# Fitting a helical minibinder to a Stenotrophomonas CPCC protein

A binder for this site must cover hydrocarbon side chains while accommodating the polar and charged groups scattered among them. Burying a nonpolar surface is usually favorable, whereas taking a charge out of water is costly unless it finds a partner. The target is a CPCC family cysteine-rich protein from Stenotrophomonas, possibly a single domain of it, and the binder has three helices and 70 residues.

Target sequence: MSSVGRSAALAVLAVDRLSQLSTAELEDHLSADYLDETSGQPLPYGSVFDEAAQAFLLRHFVEVVLLGVSNEALETHLSACMGRPVAVVGNEPPLEACPCCGFLTLFHRGEYDICPVCTWEEDGKGAHDPSLYSGPNRASLQDVRVRVSERIDSRGRWYRRARMPDGRPE

Starting binder: MSEAAKKLLKEQYGITIEEYEENFDTPLAEKYLLKLFSLLQTEKSDDPEDQEAFSDQIKSLDEKIEEYES

The predicted pose of the binder on its target:
């Protein structure tokens, strides 16, 4: 069985994900989501058809957007693409469980990271009192939990789940 | 992913991974990934102008890959 490094497998997934975006969606990513490391301002790419802009989007997806995708999910995706079993090797990043859906998707709790599975914006509230109102989410954790099952069903297969059945970290 | 994209992945990017497995983020590997991206966009897009732009990108990338490998 072949093996592939995690970064290479992420790159294939990133291409697949970027290819599913419309030109308008790609333009939104270029104008809103990427900052010049020196100035802190959006990068000045003029067109989604620029090779440099596409290379930047690919790198951003590999390093940021898809950061928490599990090696198991990458194996499934790449094996399907290649038509043969392919193992993915490398270290998954040490992520925290989202208090809403229980997937290991957050870099740090309480720092307003947005969970890629359920879209909970983690402001540190609800971990020990799910009834507390969360401004970024315009709802309490317990309210959001009952509304995210479709997102979990469609997105959760890409990420590793913590073992607690109620979405709390293991 | 289409059969054409899978073929590109297996025959070009797969070989590139094996040749550069310690450093997948080489200029050559990047060009194959962008070629794969452009091929997939050509297959997905409903807009003939976008399809032409991505097809032209594939031709440009093929020329750059050939220069790199020569």
């Amino acid at each position: 069985m072949s093996s592939v490094g995690r970064s290479a497998a992420l790159a294939v997934l990133a291409v697949d994900r970027l290819s599913q975006l419309s030109t308008a969606e790609l333009e939104d990513h270029l104008s809103a989501d990427y900052l010049d490391e020196t100035s802190g301002q959006p990068l000045p790419y003029g067109s989604v058809f620029d090779e440099a802009a596409q290379a930047f989007l690919l790198r951003h997806f590999v390093e940021v957007v898809l950061l928490g995708v599990s090696n198991e999910a990458l194996e499934t995706h790449l094996s399907a693409c290649m038509g043969r079993p392919v193992a993915v090797v490398g270290n998954e990043p040490p992520l925290e469980a989202c208090p809403c859906c229980g997937f290991l998707t957050l870099f740090h709790r309480g720092e307003y990271d947005i969970c890629p599975v359920c879209t909970w914006e983690e402001d540190g509230k609800g971990a020990h009192d799910p009834s507390l109102y969360s401004g970024p989410n315009r709802a309490s954790l317990q309210d959001v939990r009952v509304r995210v099952s479709e997102r979990i069903d469609s997105r959760g297969r890409w990420y590793r789940r913590a073992r607690m059945p109620d979405g709390r970290p293991e | 992913m289409s059969e054409a994209a899978k073929k590109l992945l297996k025959e070009q990017y797969g070989i590139t991974i094996e040749e550069y497995e310690e450093n997948f983020d080489t200029p050559l590997a990047e060009k194959y990934l962008l070629k794969l991206f452009s091929l997939l966009q050509t297959e997905k897009s409903d807009d003939p102008e976008d399809q032409e732009a991505f097809s032209d990108q594939i031709k440009s990338l093929d020329e750059k890959i050939e220069e790199y490998e020569s």

All structures and effects here come from a prediction model, with no laboratory measurement. Each mutant is compared with the working design, the best binder up to that point.

## The central and third helices

The first mutant combines A53L and F54Q and is predicted to be strongly deleterious. Both positions, in binder helix 3, originally rest against target Phe49. Leu53 only grazes it, Gln54 keeps contact without an aromatic ring, and the binder shifts. Weaker nonpolar packing is a plausible cause.

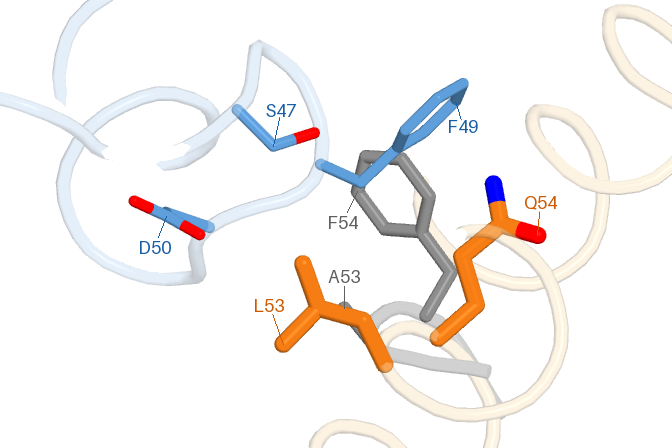
F54Q and A53L near target Ser47, Phe49 and Asp50, with the old binder laid onto the new pose; old side chains are gray, new ones orange and target residues blue. In every panel, a dashed line is a polar contact in that particular model; only those that persist from model to model count as bonds in the text.

With F37Q and D50E, predicted affinity is much lower. Binder Phe37, in the central helix, lies against target Leu18, Ser19 and Gln54. Glutamine reaches Val15 and Leu18 and hydrogen-bonds to Gln54, but offers less nonpolar surface. Since binder Glu50 preserves the aspartate's bond to target Thr23, the missing ring is the likelier problem.

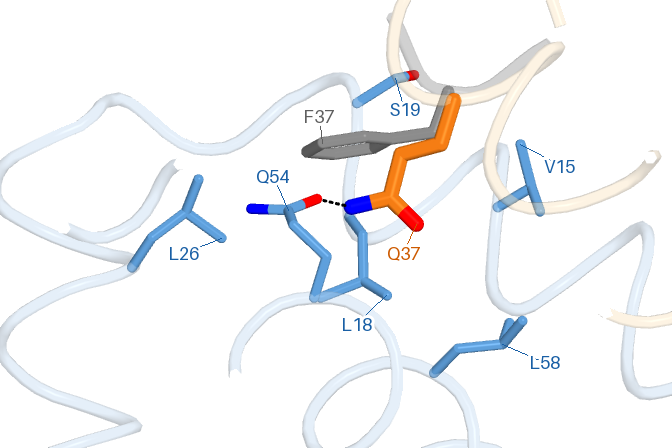
F37Q among target Val15, Leu18, Ser19 and Gln54.

The pair L36W and L61Q is predicted to be very damaging. Binder Trp36 extends the leucine's contact with target Val15 to Val12, while position 61 remains peripheral. Binder Tyr13 loses its hold on target Ala8 and Val12, suggesting that the bulky indole displaces helix 1.

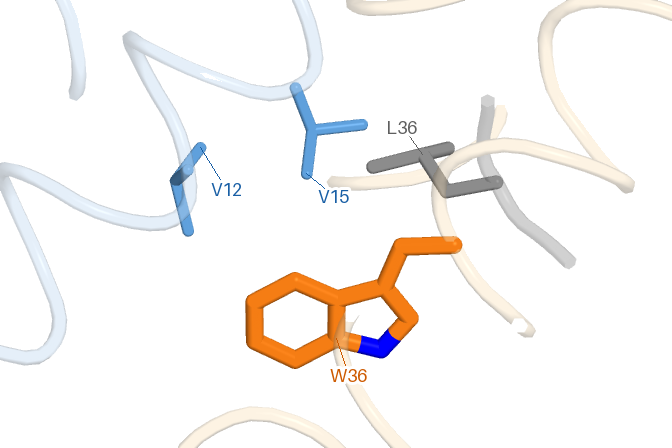
L36W beside target Val12 and Val15.

Together, L36M, L40E and Q51R are predicted to be beneficial. Binder Met36 and Glu40 keep their predecessors' contacts with target Val15 and Ser19, respectively, and Arg51 has no steady partner. Nearby, binder Phe24 gains target Ala11 and Val62, and Lys44 bonds to the Ser19 backbone. These contacts do not reveal which change matters, and all three enter the working design.

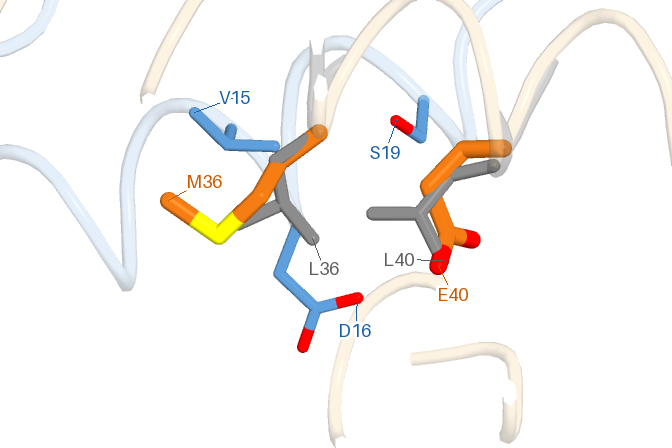
L40E and L36M near target Val15, Asp16 and Ser19.

## The first helix and its neighbors

For L9R with Q57Y, predicted affinity is far lower. In the working design, binder Leu9 touches target Val12, Leu78, Cys81 and Met82, and Gln57 hydrogen-bonds to target Gln54. A charge in that nonpolar patch or a ring in place of the amide could be responsible, but the mutant has no reliable modelled placement to inspect.

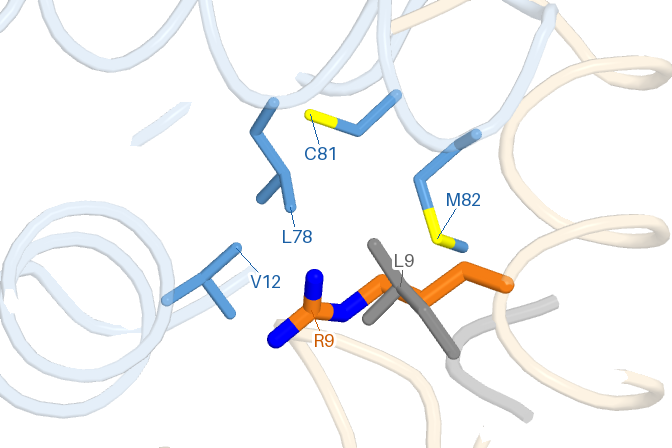
L9R near target Val12, Leu78, Cys81 and Met82, with the mutant laid onto the earlier design's pose.

E21M and F54Y are jointly predicted to be highly advantageous. Binder Glu21 only brushes target Gly5, whereas methionine settles against Val4, Ala8 and Leu78, a nonpolar group suited to its flexible, uncharged chain. Binder Tyr54 keeps a ring on target Phe49. Helix 1 also rearranges its contacts, with Ile17 gaining target Val12 and Met82 and Tyr13 gaining Val15. The new packing probably helps, although the two changes are not separated. This mutant becomes the working design.

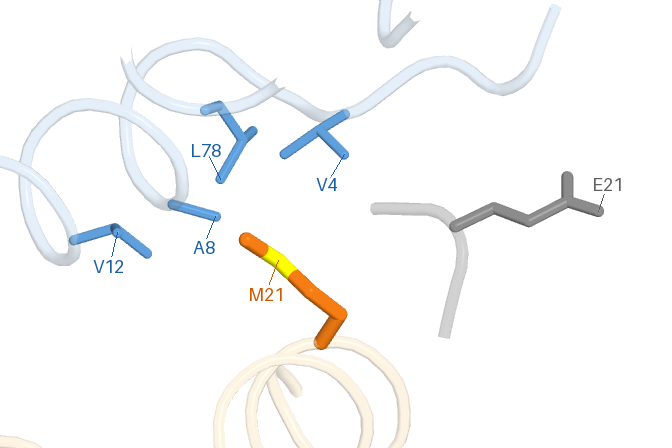
E21M among target Val4, Ala8, Val12 and Leu78, with the old binder laid onto the new pose.

Combining L33F, Q41M and K64E is predicted to be severely deleterious. Binder Leu33 fits against target Ala11, Val15 and Leu58; phenylalanine leaves Leu58 for Ala8 and Val12, and the pose moves. Binder Met41 cannot make the glutamine's bonds to the backbone of target Leu18 and Leu21. Binder Glu64 replaces a salt bridge to target Glu51 with a like-charge encounter.

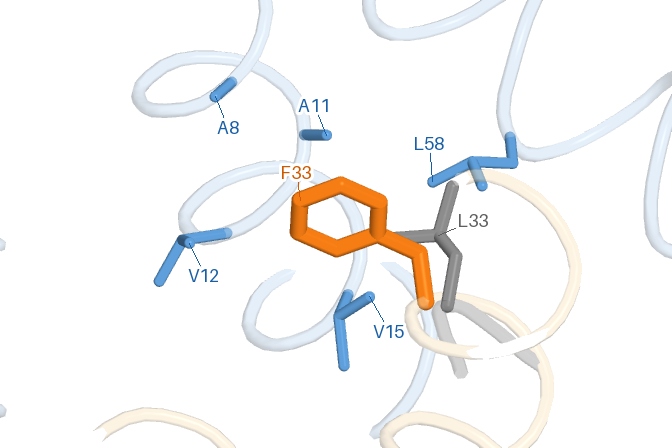
L33F among target Ala8, Ala11, Val12, Val15 and Leu58.

Predicted affinity is lower with M21H and L61A. Binder His21 exchanges the methionine's nonpolar contacts for hydrogen bonds to target Ser3 and Gly5, and the pose shifts. Position 61 has little contact to lose, so the polar bonds appear to be a poor substitute for packing.

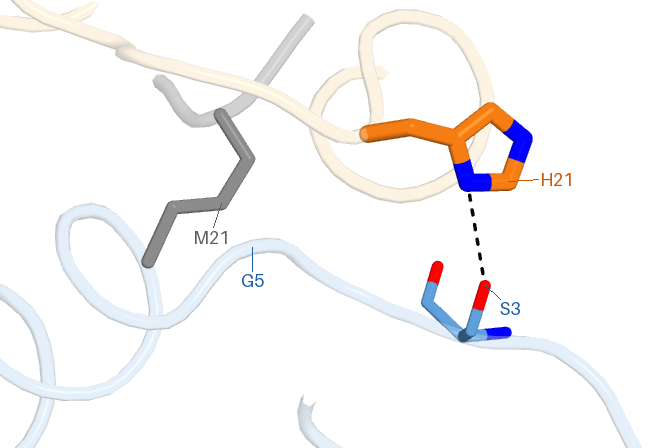
M21H near target Ser3 and Gly5, with the old binder laid onto the new pose.

The mutant carrying L34V, F37E and L61M is predicted to be highly damaging. In the working design, binder Leu34 lies against target Glu51, Gln54 and Ala55, Phe37 now also reaches target Leu26, and Leu61 is marginal. Shortening the first and putting a charge at the second could undermine the central helix, though no dependable pose emerges to support this.

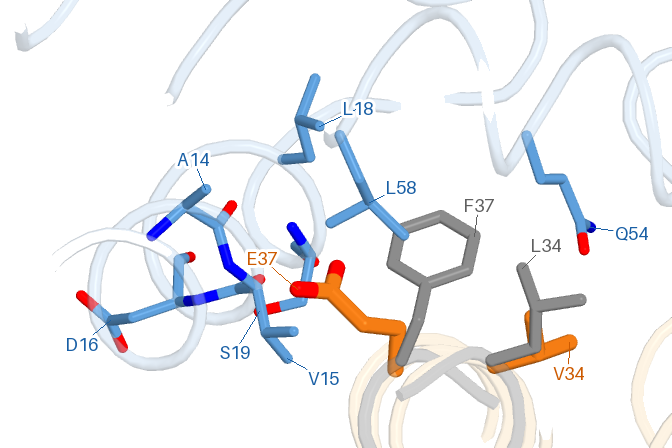
F37E and L34V near target Val15, Leu18, Gln54 and Leu58, with the mutant laid onto the earlier design's pose.

I17F with M21E gives much lower predicted affinity. Binder Phe17 fails to keep the isoleucine's contacts with target Val12 and Met82, and Glu21 again only skims Gly5. The binder shifts, plausibly because helix 1 has lost two nonpolar anchors.

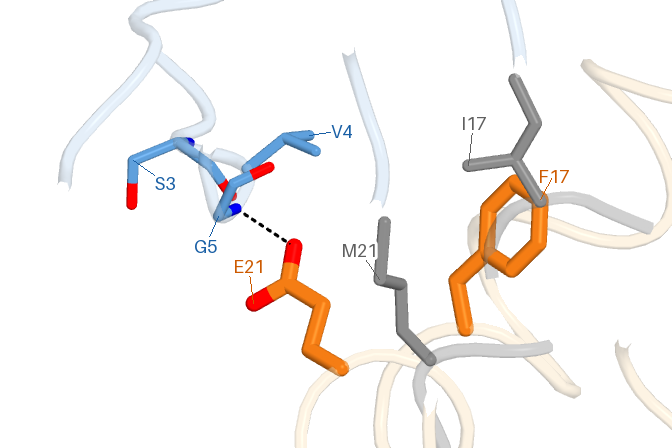
M21E and I17F near target Ser3, Val4 and Gly5, with the old binder laid onto the new pose.

## The core and its polar rim

L33F, M36L and Q57H together are predicted to be strongly deleterious. Binder Phe33 again loses target Leu58 as the pose moves, and Leu36 touches Val15 without the methionine's reach to Val12. Binder His57 gives up the glutamine's hydrogen bonds to target Gln54 and the Phe49 backbone. Any of these losses could contribute.

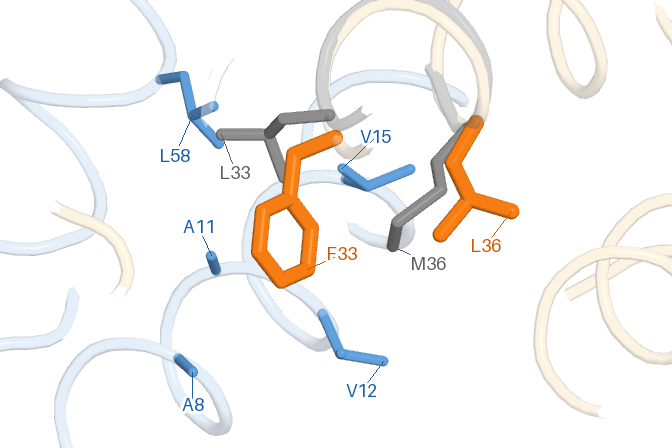
L33F and M36L among target Ala11, Val12, Val15 and Leu58.

The combination of F24Q and M36L is predicted to be damaging. Binder Phe24, in the loop after helix 1, covers target Ser7 and Ala8, whereas glutamine finds no stable contact. Binder Leu36 loses target Val12 and scarcely meets Val15. Both changes seem to thin the packing along the same target helix.

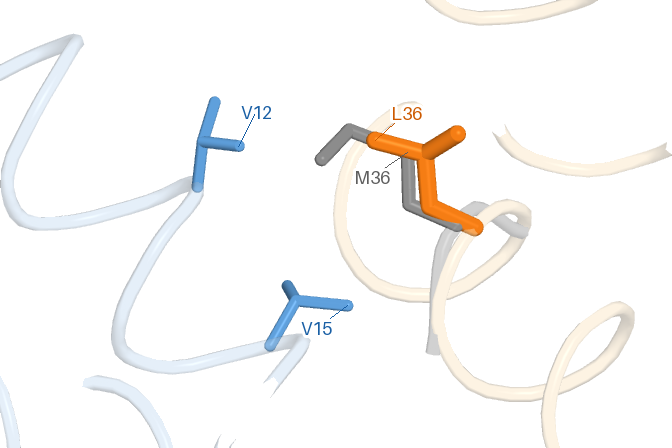
M36L beside target Val12 and Val15.

Q41M with L61Q is predicted to be neutral, so the working design is retained. Binder Met41 stays on target Ser19 but loses the backbone bonds, while Gln61 gains a hydrogen bond to target Glu51. Either the effects offset each other or both are small. The latter would point to the accompanying changes in the earlier mutants containing Q41M or L61Q.

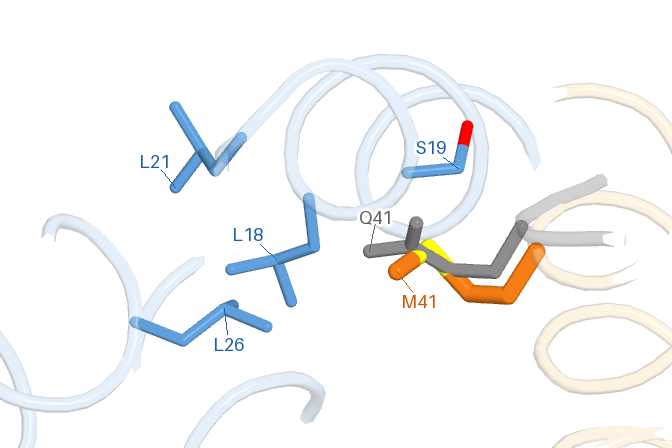
Q41M near target Leu18, Ser19, Leu21 and Leu26.

Predicted affinity falls sharply with F24L, L33I and Q57I. Binder Leu24 makes no lasting contact, Ile33 keeps target Ala11 and Leu58 but loses Val15, and Ile57 touches Phe49 without the amide's hydrogen bonds. All three new side chains are hydrophobic, which suggests that shape and bonding matter too.

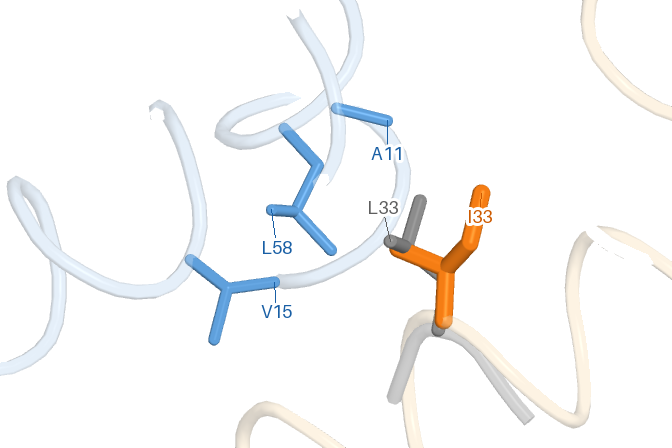
L33I among target Ala11, Val15 and Leu58.

Pairing F24Q with F37A is predicted to be very deleterious. Binder Gln24 only brushes target Ala8, and Ala37 is too short to replace the ring against target Leu18, Leu26 and Gln54. The penalty exceeds that of F24Q with M36L, consistent with a major role for binder Phe37.

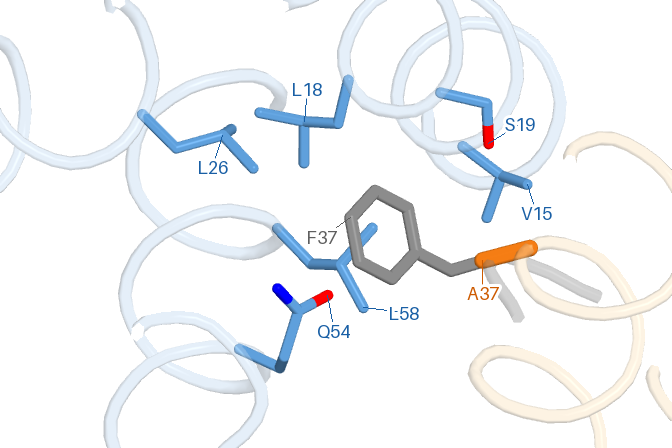
F37A among target Val15, Leu18, Ser19, Leu26 and Gln54.

With I17M, K31F and K64E, predicted affinity is far lower. Binder Met17 loses target Val12 and Met82, while Phe31, like the lysine it replaces, hardly meets target Glu51. Binder Glu64 again sets a negative charge beside Glu51. Lost packing and repulsion are both plausible causes.

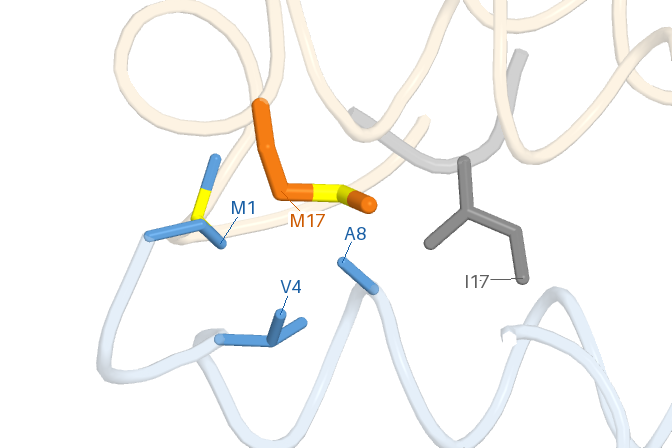
I17M near target Met1, Val4 and Ala8, with the old binder laid onto the new pose.

## What the target asks of a binder

The best design carries E21M, L36M, L40E, Q51R and F54Y. Its modelled interface is confident, and its predicted affinity is much higher than that of the starting binder.

Final binder: MSEAAKKLLKEQYGITIEEYMENFDTPLAEKYLLKMFSLEQTEKSDDPEDREAYSDQIKSLDEKIEEYES

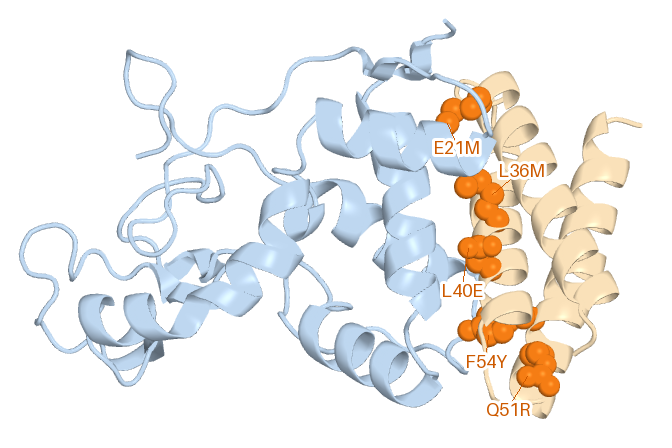
The final complex, with the target pale blue, the binder pale orange and side chains that differ from the start shown as orange spheres.

The predictions favor closely fitted nonpolar side chains along the target helix bearing Ala8, Ala11, Val12 and Val15: binder Ile17, Met21, Phe24, Leu33 and Met36. They also favor aromatic rings at binder position 37, against target Leu18 and Leu26, and at position 54, against target Phe49.

Around this core, the preferred polar partners are binder Gln57 for target Gln54 and the Phe49 backbone, and binder Lys64 for target Glu51. Binder positions 41 and 61 appear more permissive, at least when changed together.

Because every mutant carries several changes, each assignment remains an inference. The predictions argue against polar residues at binder position 21, removal of the rings at 24, 37 and 54, bulky aromatics at 17, 33 and 36, and an acid at 64 facing target Glu51.